The most distinctive feature of this site was a glutamate near the end of a target helix, with a tyrosine next to it and lysines close by. Several heavy-chain loops of the starting antibody converged on it, while the light chain covered a nearby proline-rich loop. The target was a DUF211 domain-containing protein from a Thermoproteota archaeon, and the binder was an antibody Fv. All structures and outcomes below were computed; nothing was measured in a laboratory.

Target sequence: MLLGLSSNSKEDSNKKISITRLVFDVVKPHKPDIVELSEAIAKLNGVKRVDIDVKDYDSNIERLRLVTVGDSLDLEIIKKTIKEYGGNVASLDGVSTLGESEEEK

Starting design: VH: EVQLLESGGGLVRPGGSLRLSCAASEFTIEDYLMVWVRQAPGKGLEWVSAIPAVLSSTYYADSVKSRFTISRDNSKNTLYLQMNSLRAEDTAVYYCARRDASGSLSFDLWGRGTLVTVSS VL: QSVLTQPPSVSAAPGQKVAVSCSGSSSNIGGSFVSWYQQLPGTAPKLLIYDSNKRPSGIPDRFSGSKSGTSATLGITGLQTGDEADYYCGTTGSSAGSLVFGGGTRLTVL

Computed backbone of the complex, before any changes:
Amino acid sequence: MLLGLSSNSKEDSNKKISITRLVFDVVKPHKPDIVELSEAIAKLNGVKRVDIDVKDYDSNIERLRLVTVGDSLDLEIIKKTIKEYGGNVASLDGVSTLGESEEEK
Amino acid sequence: EVQLLESGGGLVRPGGSLRLSCAASEFTIEDYLMVWVRQAPGKGLEWVSAIPAVLSSTYYADSVKSRFTISRDNSKNTLYLQMNSLRAEDTAVYYCARRDASGSLSFDLWGRGTLVTVSS
Amino acid sequence: QSVLTQPPSVSAAPGQKVAVSCSGSSSNIGGSFVSWYQQLPGTAPKLLIYDSNKRPSGIPDRFSGSKSGTSATLGITGLQTGDEADYYCGTTGSSAGSLVFGGGTRLTVL
């Protein structure tokens, strides 16, 4: 309990934590288009697949379900990229996390 | 104060080179998409180049592709534009500008500009 | 050669109102938000309107913007001599990192 304060705690032994999937609800203007957005996210370190589906739209705005899949995904970098494309993350709707040691892959 | 300041302009002959600098104060340039926009004397604004905050990709107007290179040095909080093979039509005031990070896709901060004159 | 078309000049007397138009296409204005920039004589551009109709902090409400179809309009009411400037519309170009600007409109306050 005392060490459970997590003051400067790190997982520096044999245990790794990796975010492998993130699902975003995103609102953005029609341009830049979702093809450019998907390509931009796919170029980020650790990203292996990007799926974007337009769920609803009007004359100015589209609402997206945006799924990223990969290894050691960086939530902040992905959100920043979405913002560079005019998107705002309305919610984070899904997360998958893997806890593996390097030896037990 | 939050500001951008361009430097490095001057008189250069056709075929020459210049490197423009754009120093940022009181914000971290790495966090923003940055652009160069130029304005020939008596003319309108023309986008030149962009460098995103996150991606390594860079963007150029067709009129400057292969001749100009945008870059930044995050340790110096400075944006650069390397201009090679300069032509008379590159004569302009060059502004750097910052794109708003809130997702609006607008440029909320501009430098004062630096003049580049390409003349024989 | 501007992708976005603006009238070269407009004028009105102090206290009057004026509109500055910006015409584009479905590939730019029709699918994007529009920004407006004010450039006072001898100065750098300054953001005046973003997201087609919103004002940054410090911009008075006599400046307004609207967008319909492939056109955008900047409205200025209660004209002051200090509003004499060049006004540019801008929007995202063909790629995420590119911009297109209108050719600019010179406002004269007579």

Numbering ran sequentially along each chain. The glutamate was the target's Glu84. In the starting model, heavy Ala53 and Val54 made backbone hydrogen bonds to it, and the side chain of heavy Arg99 bonded to its backbone. Heavy Asp31 formed a salt bridge with the target's Lys80. On the light chain, Phe33 lay against the target's Pro29 and Ile61, and Ala96 against Pro32 and Tyr85. This design was the first reference.

## Heavy Arg99 to His, heavy Ser102 to Asn

Both replacements were in the third heavy loop. The Arg99 side chain hydrogen-bonded to the backbone of the target's Glu84, while Ser102 made only light contact with the target's Asn88. The variant was predicted to be damaging, and the reference stayed in place. Neither new side chain could be placed reliably. Histidine is shorter than arginine and can form fewer hydrogen bonds, which may have cost the link to Glu84.

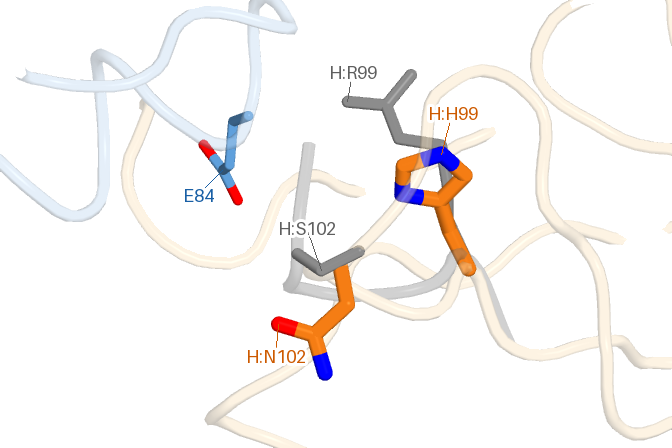
Heavy Arg99 to His and Ser102 to Asn near the target's Glu84, laid onto the earlier pose, with the old side chains gray, the new ones orange and the target blue. Only one of the repeated predictions is pictured each time, with dashes for its possible hydrogen bonds; the text follows the consensus of the predictions, so the two can differ.

## Heavy Val54 to Asn, heavy Leu55 to Asp

These neighbors sat in the second heavy loop. Val54 rested against the target's Lys80 and Glu84 and made a backbone hydrogen bond to Glu84; Leu55 covered the target's Ala40. Predicted binding was weaker with the pair, so neither replacement was kept. The model did not settle on a position for either residue. A likely reason is that polar and charged groups took over from greasy ones in a packed area.

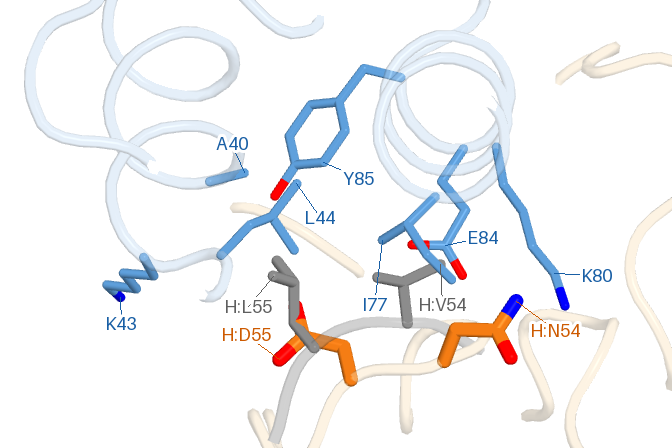
Heavy Val54 to Asn and Leu55 to Asp, laid onto the earlier pose, among the target's Ala40, Lys43, Lys80 and Glu84.

## Heavy Ser57 to Pro, heavy Asp100 to Glu

Ser57, in the second heavy loop, lightly touched the target's Lys43. Asp100, in the third, had no lasting contact with the target. This variant too was predicted to be damaging and was set aside. The new residues had no dependable placement, and the old contacts were too slight to explain the loss. Proline's rigidity may have disturbed the loop, but the pair was not separated.

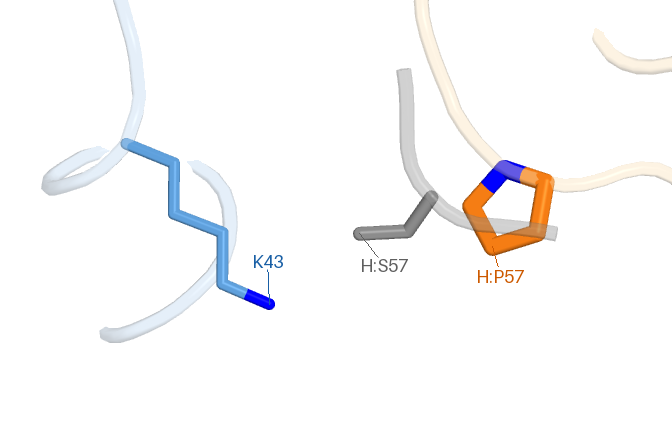
Heavy Ser57 to Pro beside the target's Lys43.

## Heavy Gly103 to Lys, light Gly31 to Ser

Heavy Gly103, in the third heavy loop, was in slight contact with the target's Lys83 and Gly86. Light Gly31, in the first light loop, shared a backbone-to-backbone hydrogen bond with the target's Lys31. With both replaced, predicted binding was weaker, and the reference did not change. No trustworthy arrangement emerged for either residue. The new lysine may have been repelled by the like charge of the target's Lys83.

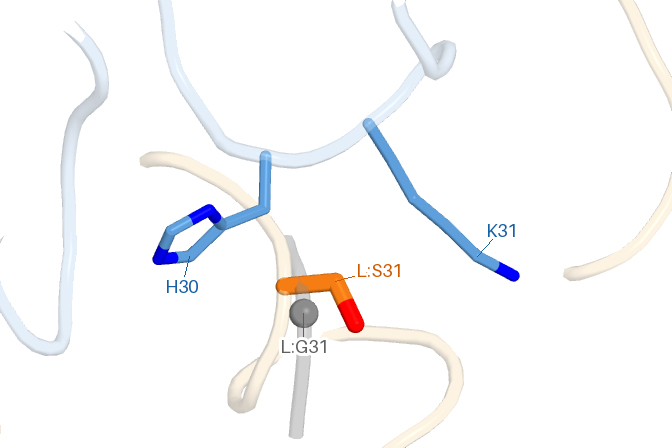
Light Gly31 to Ser near the target's His30 and Lys31.

## Heavy Leu55 to Ile, light Ser27 to Asp

Heavy Leu55 covered the target's Ala40, and light Ser27, in the first light loop, grazed the target's Lys31. The variant was predicted to be tolerated, with no real change, and the reference was retained. Ile55 still covered Ala40, and Asp27 still only grazed Lys31. Isoleucine's similar size and greasiness probably explains why the heavy-chain contact survived.

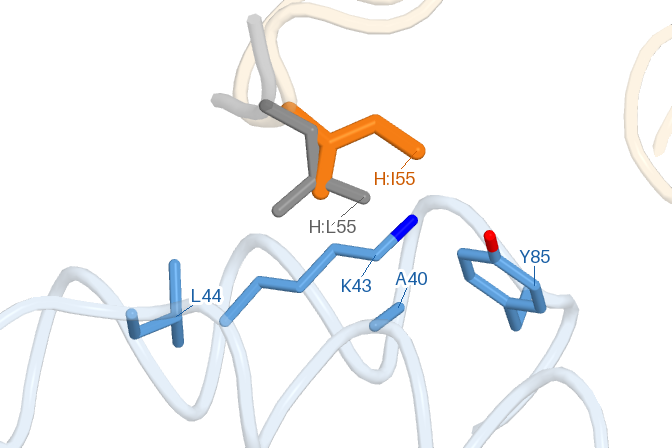
Heavy Leu55 to Ile near the target's Ala40, Lys43, Leu44 and Tyr85.

## Heavy Tyr59 to Lys, heavy Arg99 to Lys

Tyr59, in the second heavy loop, lightly touched the target's Tyr85, while the Arg99 side chain bonded to the backbone of the target's Glu84. The double replacement was predicted to be damaging and went no further. Neither lysine was positioned with confidence. Lysine keeps arginine's charge but can form fewer hydrogen bonds, and it lacks tyrosine's ring; either difference could have contributed.

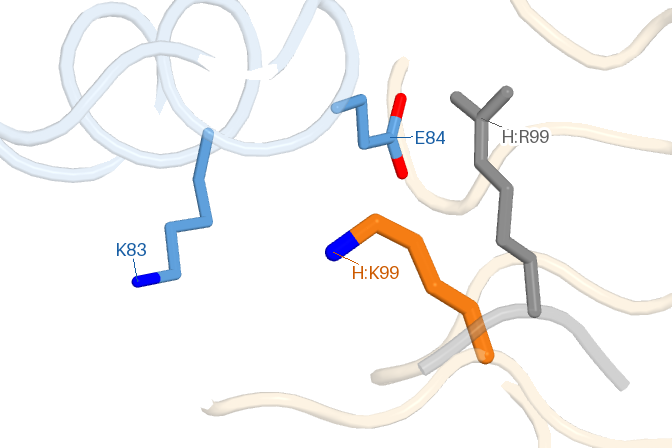
Heavy Arg99 to Lys near the target's Lys83 and Glu84.

## Heavy Pro52 to Tyr

Pro52 sat in the second heavy loop, only just in contact with the target's Glu84. This single replacement was predicted to be strongly advantageous, and the variant became the new reference. Tyr52 lay against both Glu84 and Tyr85 of the target, probably because its large aromatic side chain offered more surface than proline.

Other contacts moved as well. Heavy Tyr59 gained a hydrogen bond to the target's Tyr85, and heavy Leu55 now lay against Lys43. Heavy Asp31 exchanged its salt bridge with Lys80 for a backbone hydrogen bond, and heavy Arg99 lost its bond to Glu84.

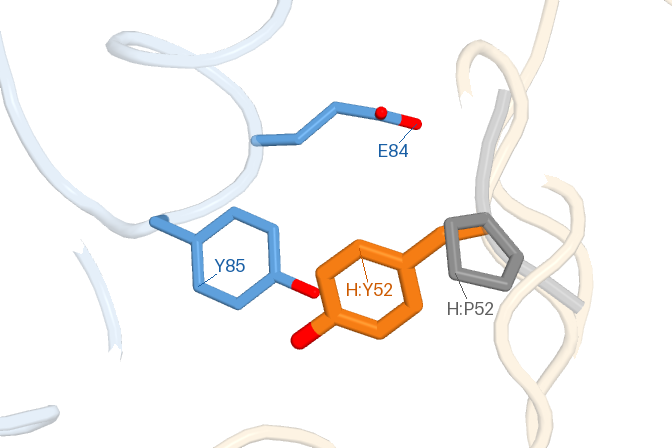
Heavy Pro52 to Tyr beside the target's Glu84 and Tyr85.

## Heavy Gly103 to Ser, light Gly31 to Tyr

In the new reference, heavy Gly103 lightly touched the target's Lys83, and light Gly31 shared backbone hydrogen bonds with the target's His30 and Lys31. Predicted binding was weaker with both replaced, so the reference stood. Ser103 made the same slight contact. Light Tyr31 kept the backbone bonds and also lay against His30 and Lys31, so the contacts do not explain the loss.

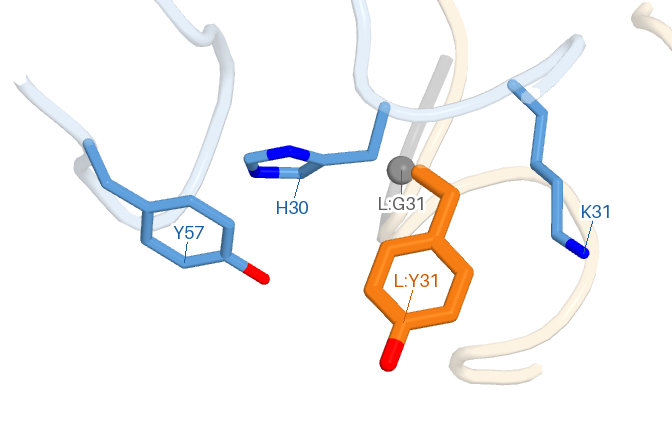
Light Gly31 to Tyr near the target's His30, Lys31 and Tyr57.

## Heavy Leu33 to Ile, light Gly31 to Thr

Heavy Leu33, in the first heavy loop, had slight contact with the target's Glu84. Light Gly31 held its backbone bonds to the target's His30 and Lys31. Together the replacements were predicted to be neutral, and the reference was not updated. Ile33 settled more fully against Glu84, and the heavy Asp31 salt bridge and heavy Arg99 hydrogen bond returned. Thr31 lay against His30 but kept a backbone bond only there. Why these gains brought no predicted benefit is unclear.

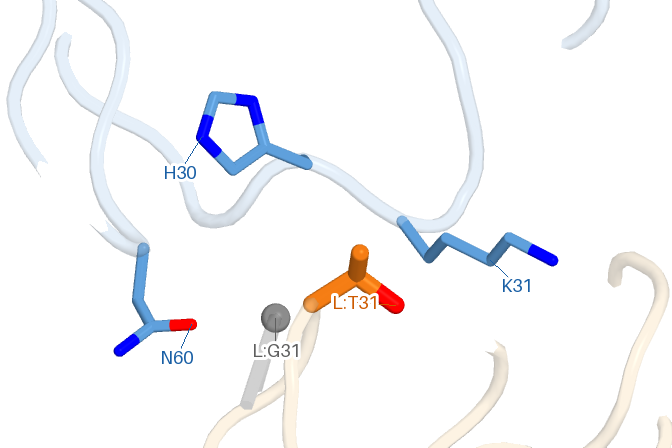
Light Gly31 to Thr near the target's His30, Lys31 and Asn60.

## Heavy Leu33 to Ile, heavy Ala101 to His

Leu33 again began with slight contact to the target's Glu84. Ala101, in the third heavy loop, touched the target's Lys83 just as lightly. The pair was predicted to be advantageous, and both replacements were carried into a new reference. Ile33 lay against Glu84, and His101 made a backbone hydrogen bond to Lys83. The Asp31 salt bridge and Arg99 hydrogen bond were present again, though Leu55 no longer covered the target's Ala40. The fuller contact at Glu84 may have helped, but the pair does not show which replacement mattered.

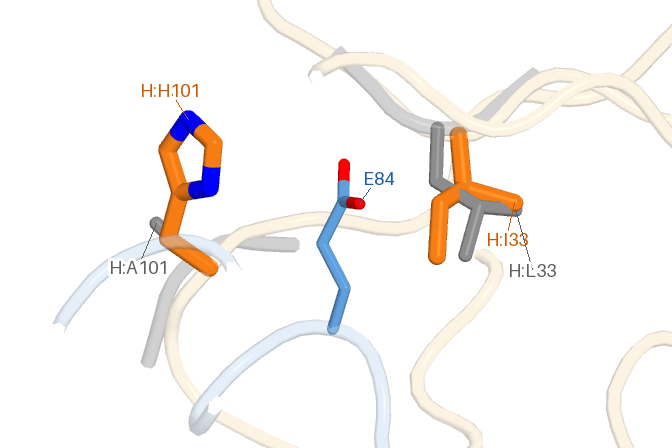
Heavy Leu33 to Ile and Ala101 to His, with the target's Glu84.

## Light Phe33 to Arg

Light Phe33, in the first light loop, lay against the target's Pro29. Replacing it alone was predicted to be severely damaging, and the reference kept its phenylalanine. Arg33 still leaned on Pro29, and its side chain gained a hydrogen bond to the backbone of the target's Gly86. That apparently did not make up for losing the aromatic ring against proline.

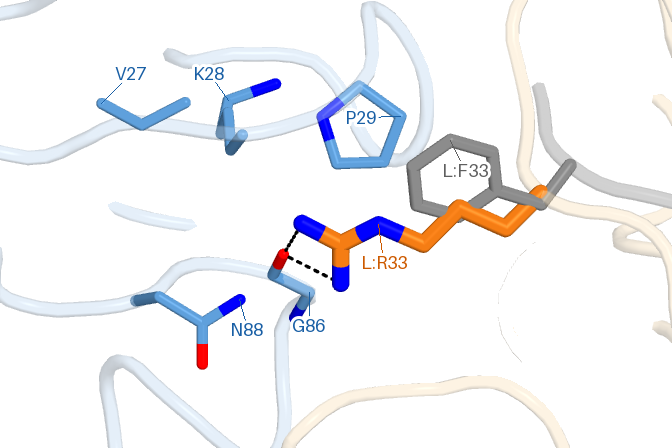
Light Phe33 to Arg near the target's Pro29, Gly86 and Asn88.

## Heavy Asp31 to Asn, light Phe33 to Arg

Heavy Asp31, in the first heavy loop, had both a backbone hydrogen bond and a salt bridge to the target's Lys80. Light Phe33 lay against the target's Pro29. Predicted binding was far weaker, and neither replacement was adopted. Both new residues lacked a reliable position. Asparagine has no charge with which to form the salt bridge, but Arg33 had already been predicted to do severe harm alone, so Asn31's share is unknown.

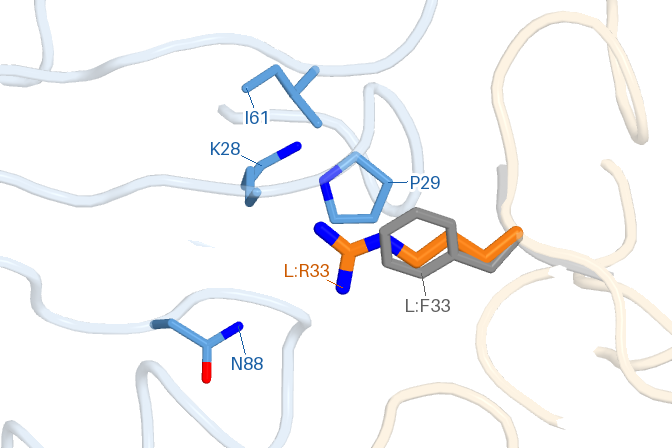
Light Phe33 to Arg, laid onto the earlier pose, near the target's Lys28, Pro29, Ile61 and Asn88.

## Heavy Tyr52 to Val

Tyr52 lay against the target's Glu84 and Tyr85. Its replacement was predicted to be severely damaging, so tyrosine stayed in the reference. Val52 made only slight contact with the same two residues, while heavy Leu55 regained its place over the target's Ala40. Valine is smaller and has no ring, which probably accounts for the lost contact.

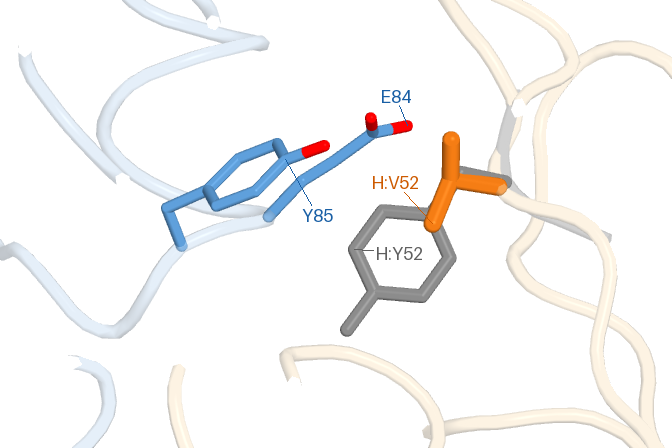
Heavy Tyr52 to Val beside the target's Glu84 and Tyr85.

## Light Gly97 to Ser

Gly97, in the third light loop, had no lasting contact with the target. The replacement was predicted to be damaging, and the reference was left alone. Ser97 made no lasting contact either, so the interface offers no explanation.

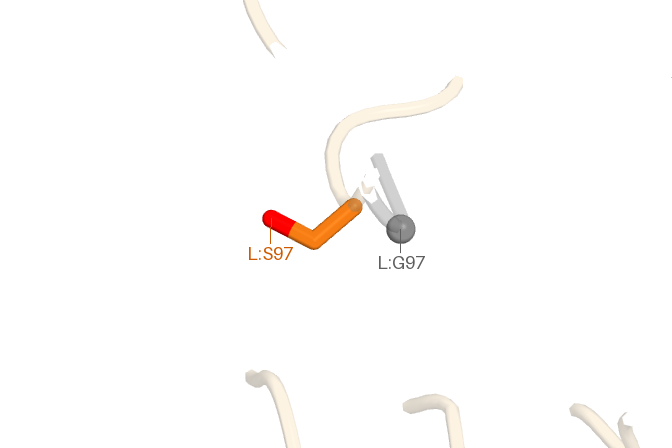
Light Gly97 to Ser, with no target residue close enough to be drawn.

## Light Phe33 to Leu, light Ser95 to Val

Light Phe33 lay against the target's Pro29, and light Ser95, in the third light loop, brushed the target's Glu36. This variant was predicted to be severely damaging and was dropped. The whole binder shifted in the model: Leu33 had no lasting target contact, Val95 brushed Lys31 instead, and the heavy Asp31 salt bridge disappeared. Leucine is greasy but not aromatic, which may be why it failed to hold the place of phenylalanine.

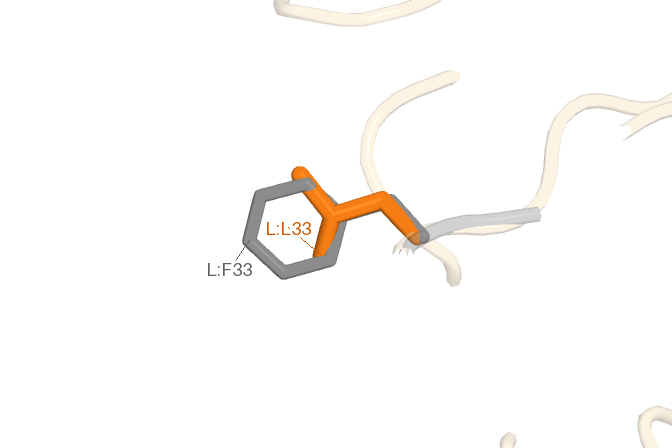
Light Phe33 to Leu, with the old binder laid onto the new pose and no target residue close enough to be drawn.

## Heavy Gly103 to Ser, light Gly31 to Tyr, on the newer reference

This pair had been tried before heavy Ile33 and His101 were in place. Gly103 still grazed the target's Lys83, and light Gly31 still bonded through its backbone to His30 and Lys31. Predicted binding was again weaker, and the reference held. Ser103 changed little. Light Tyr31 lay against His30 and Lys31 but kept a backbone bond only to His30, a loss that may have offset the added contact.

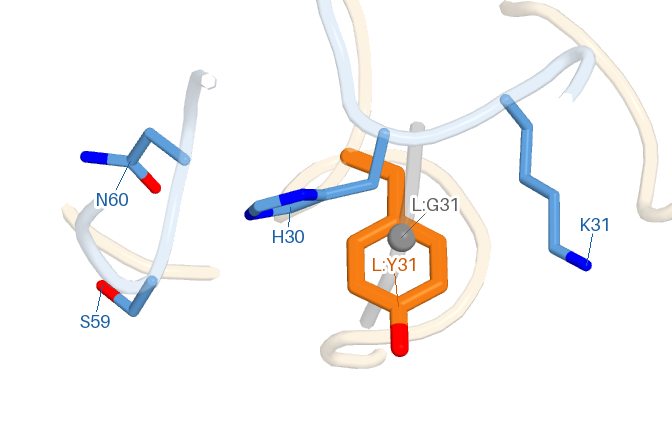
Light Gly31 to Tyr near the target's His30, Lys31, Ser59 and Asn60.

## Heavy Leu105 to Pro, light Thr92 to Gln

Heavy Leu105, in the third heavy loop, had no lasting target contact in this reference. Light Thr92, in the third light loop, grazed the target's Lys31. The variant was predicted to be advantageous, and both replacements were carried forward. Gln92 lay against Lys31 and Pro32, perhaps because it is longer than threonine. Pro105 still had no lasting contact, and the heavy Asp31 salt bridge was lost. The contacts point toward Gln92, but the pair was never separated.

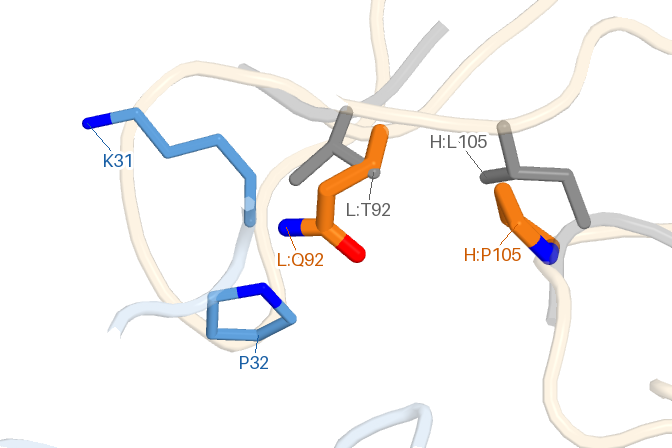
Light Thr92 to Gln and heavy Leu105 to Pro, with the target's Lys31 and Pro32.

## The overall best

That last variant was the best overall, with predicted binding far stronger than the starting design's. It carried heavy Ile33, Tyr52, His101 and Pro105, and light Gln92.

Final design: VH: EVQLLESGGGLVRPGGSLRLSCAASEFTIEDYIMVWVRQAPGKGLEWVSAIYAVLSSTYYADSVKSRFTISRDNSKNTLYLQMNSLRAEDTAVYYCARRDHSGSPSFDLWGRGTLVTVSS VL: QSVLTQPPSVSAAPGQKVAVSCSGSSSNIGGSFVSWYQQLPGTAPKLLIYDSNKRPSGIPDRFSGSKSGTSATLGITGLQTGDEADYYCGTQGSSAGSLVFGGGTRLTVL

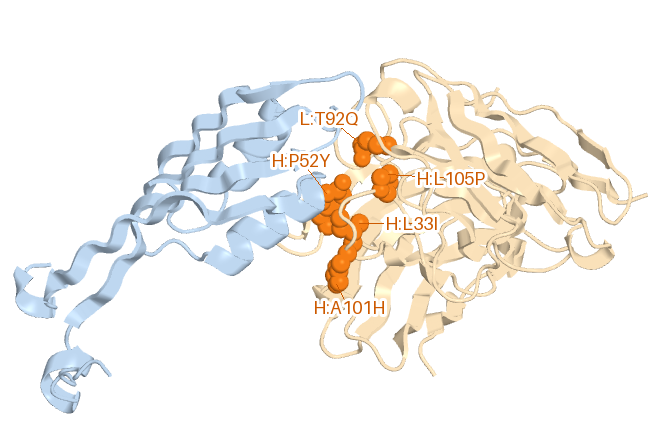
The whole final complex, with the target pale blue, the binder pale orange and the side chains that differ from the start shown as orange spheres.

## What this target wants from a binder

The predictions most clearly favored a large aromatic side chain at heavy 52, against the target's Glu84 and Tyr85; proline and valine both ranked far behind tyrosine. They also favored phenylalanine at light 33, against Pro29. Arginine was severely damaging there on its own, and leucine was too, although it came with another replacement.

Other preferences were less certain because the replacements came in pairs. Arginine looked best at heavy 99, where histidine and lysine both appeared in weaker variants. Heavy 55 seemed to need a greasy residue: isoleucine was tolerated, while aspartate appeared in a damaging pair. Isoleucine at heavy 33 and glutamine at light 92 were each part of an advantageous pair. An acidic residue at heavy 31 suited the target's Lys80, but its importance was never isolated.

The glycines called for caution. Serine at light 97 was predicted to be damaging on its own. Lysine and serine at heavy 103, and serine and tyrosine at light 31, appeared only in weaker variants, though threonine at light 31 was part of a neutral one. Extra contact was not a dependable guide: light Tyr31 and Arg33 both gained contacts in variants with weaker predicted binding.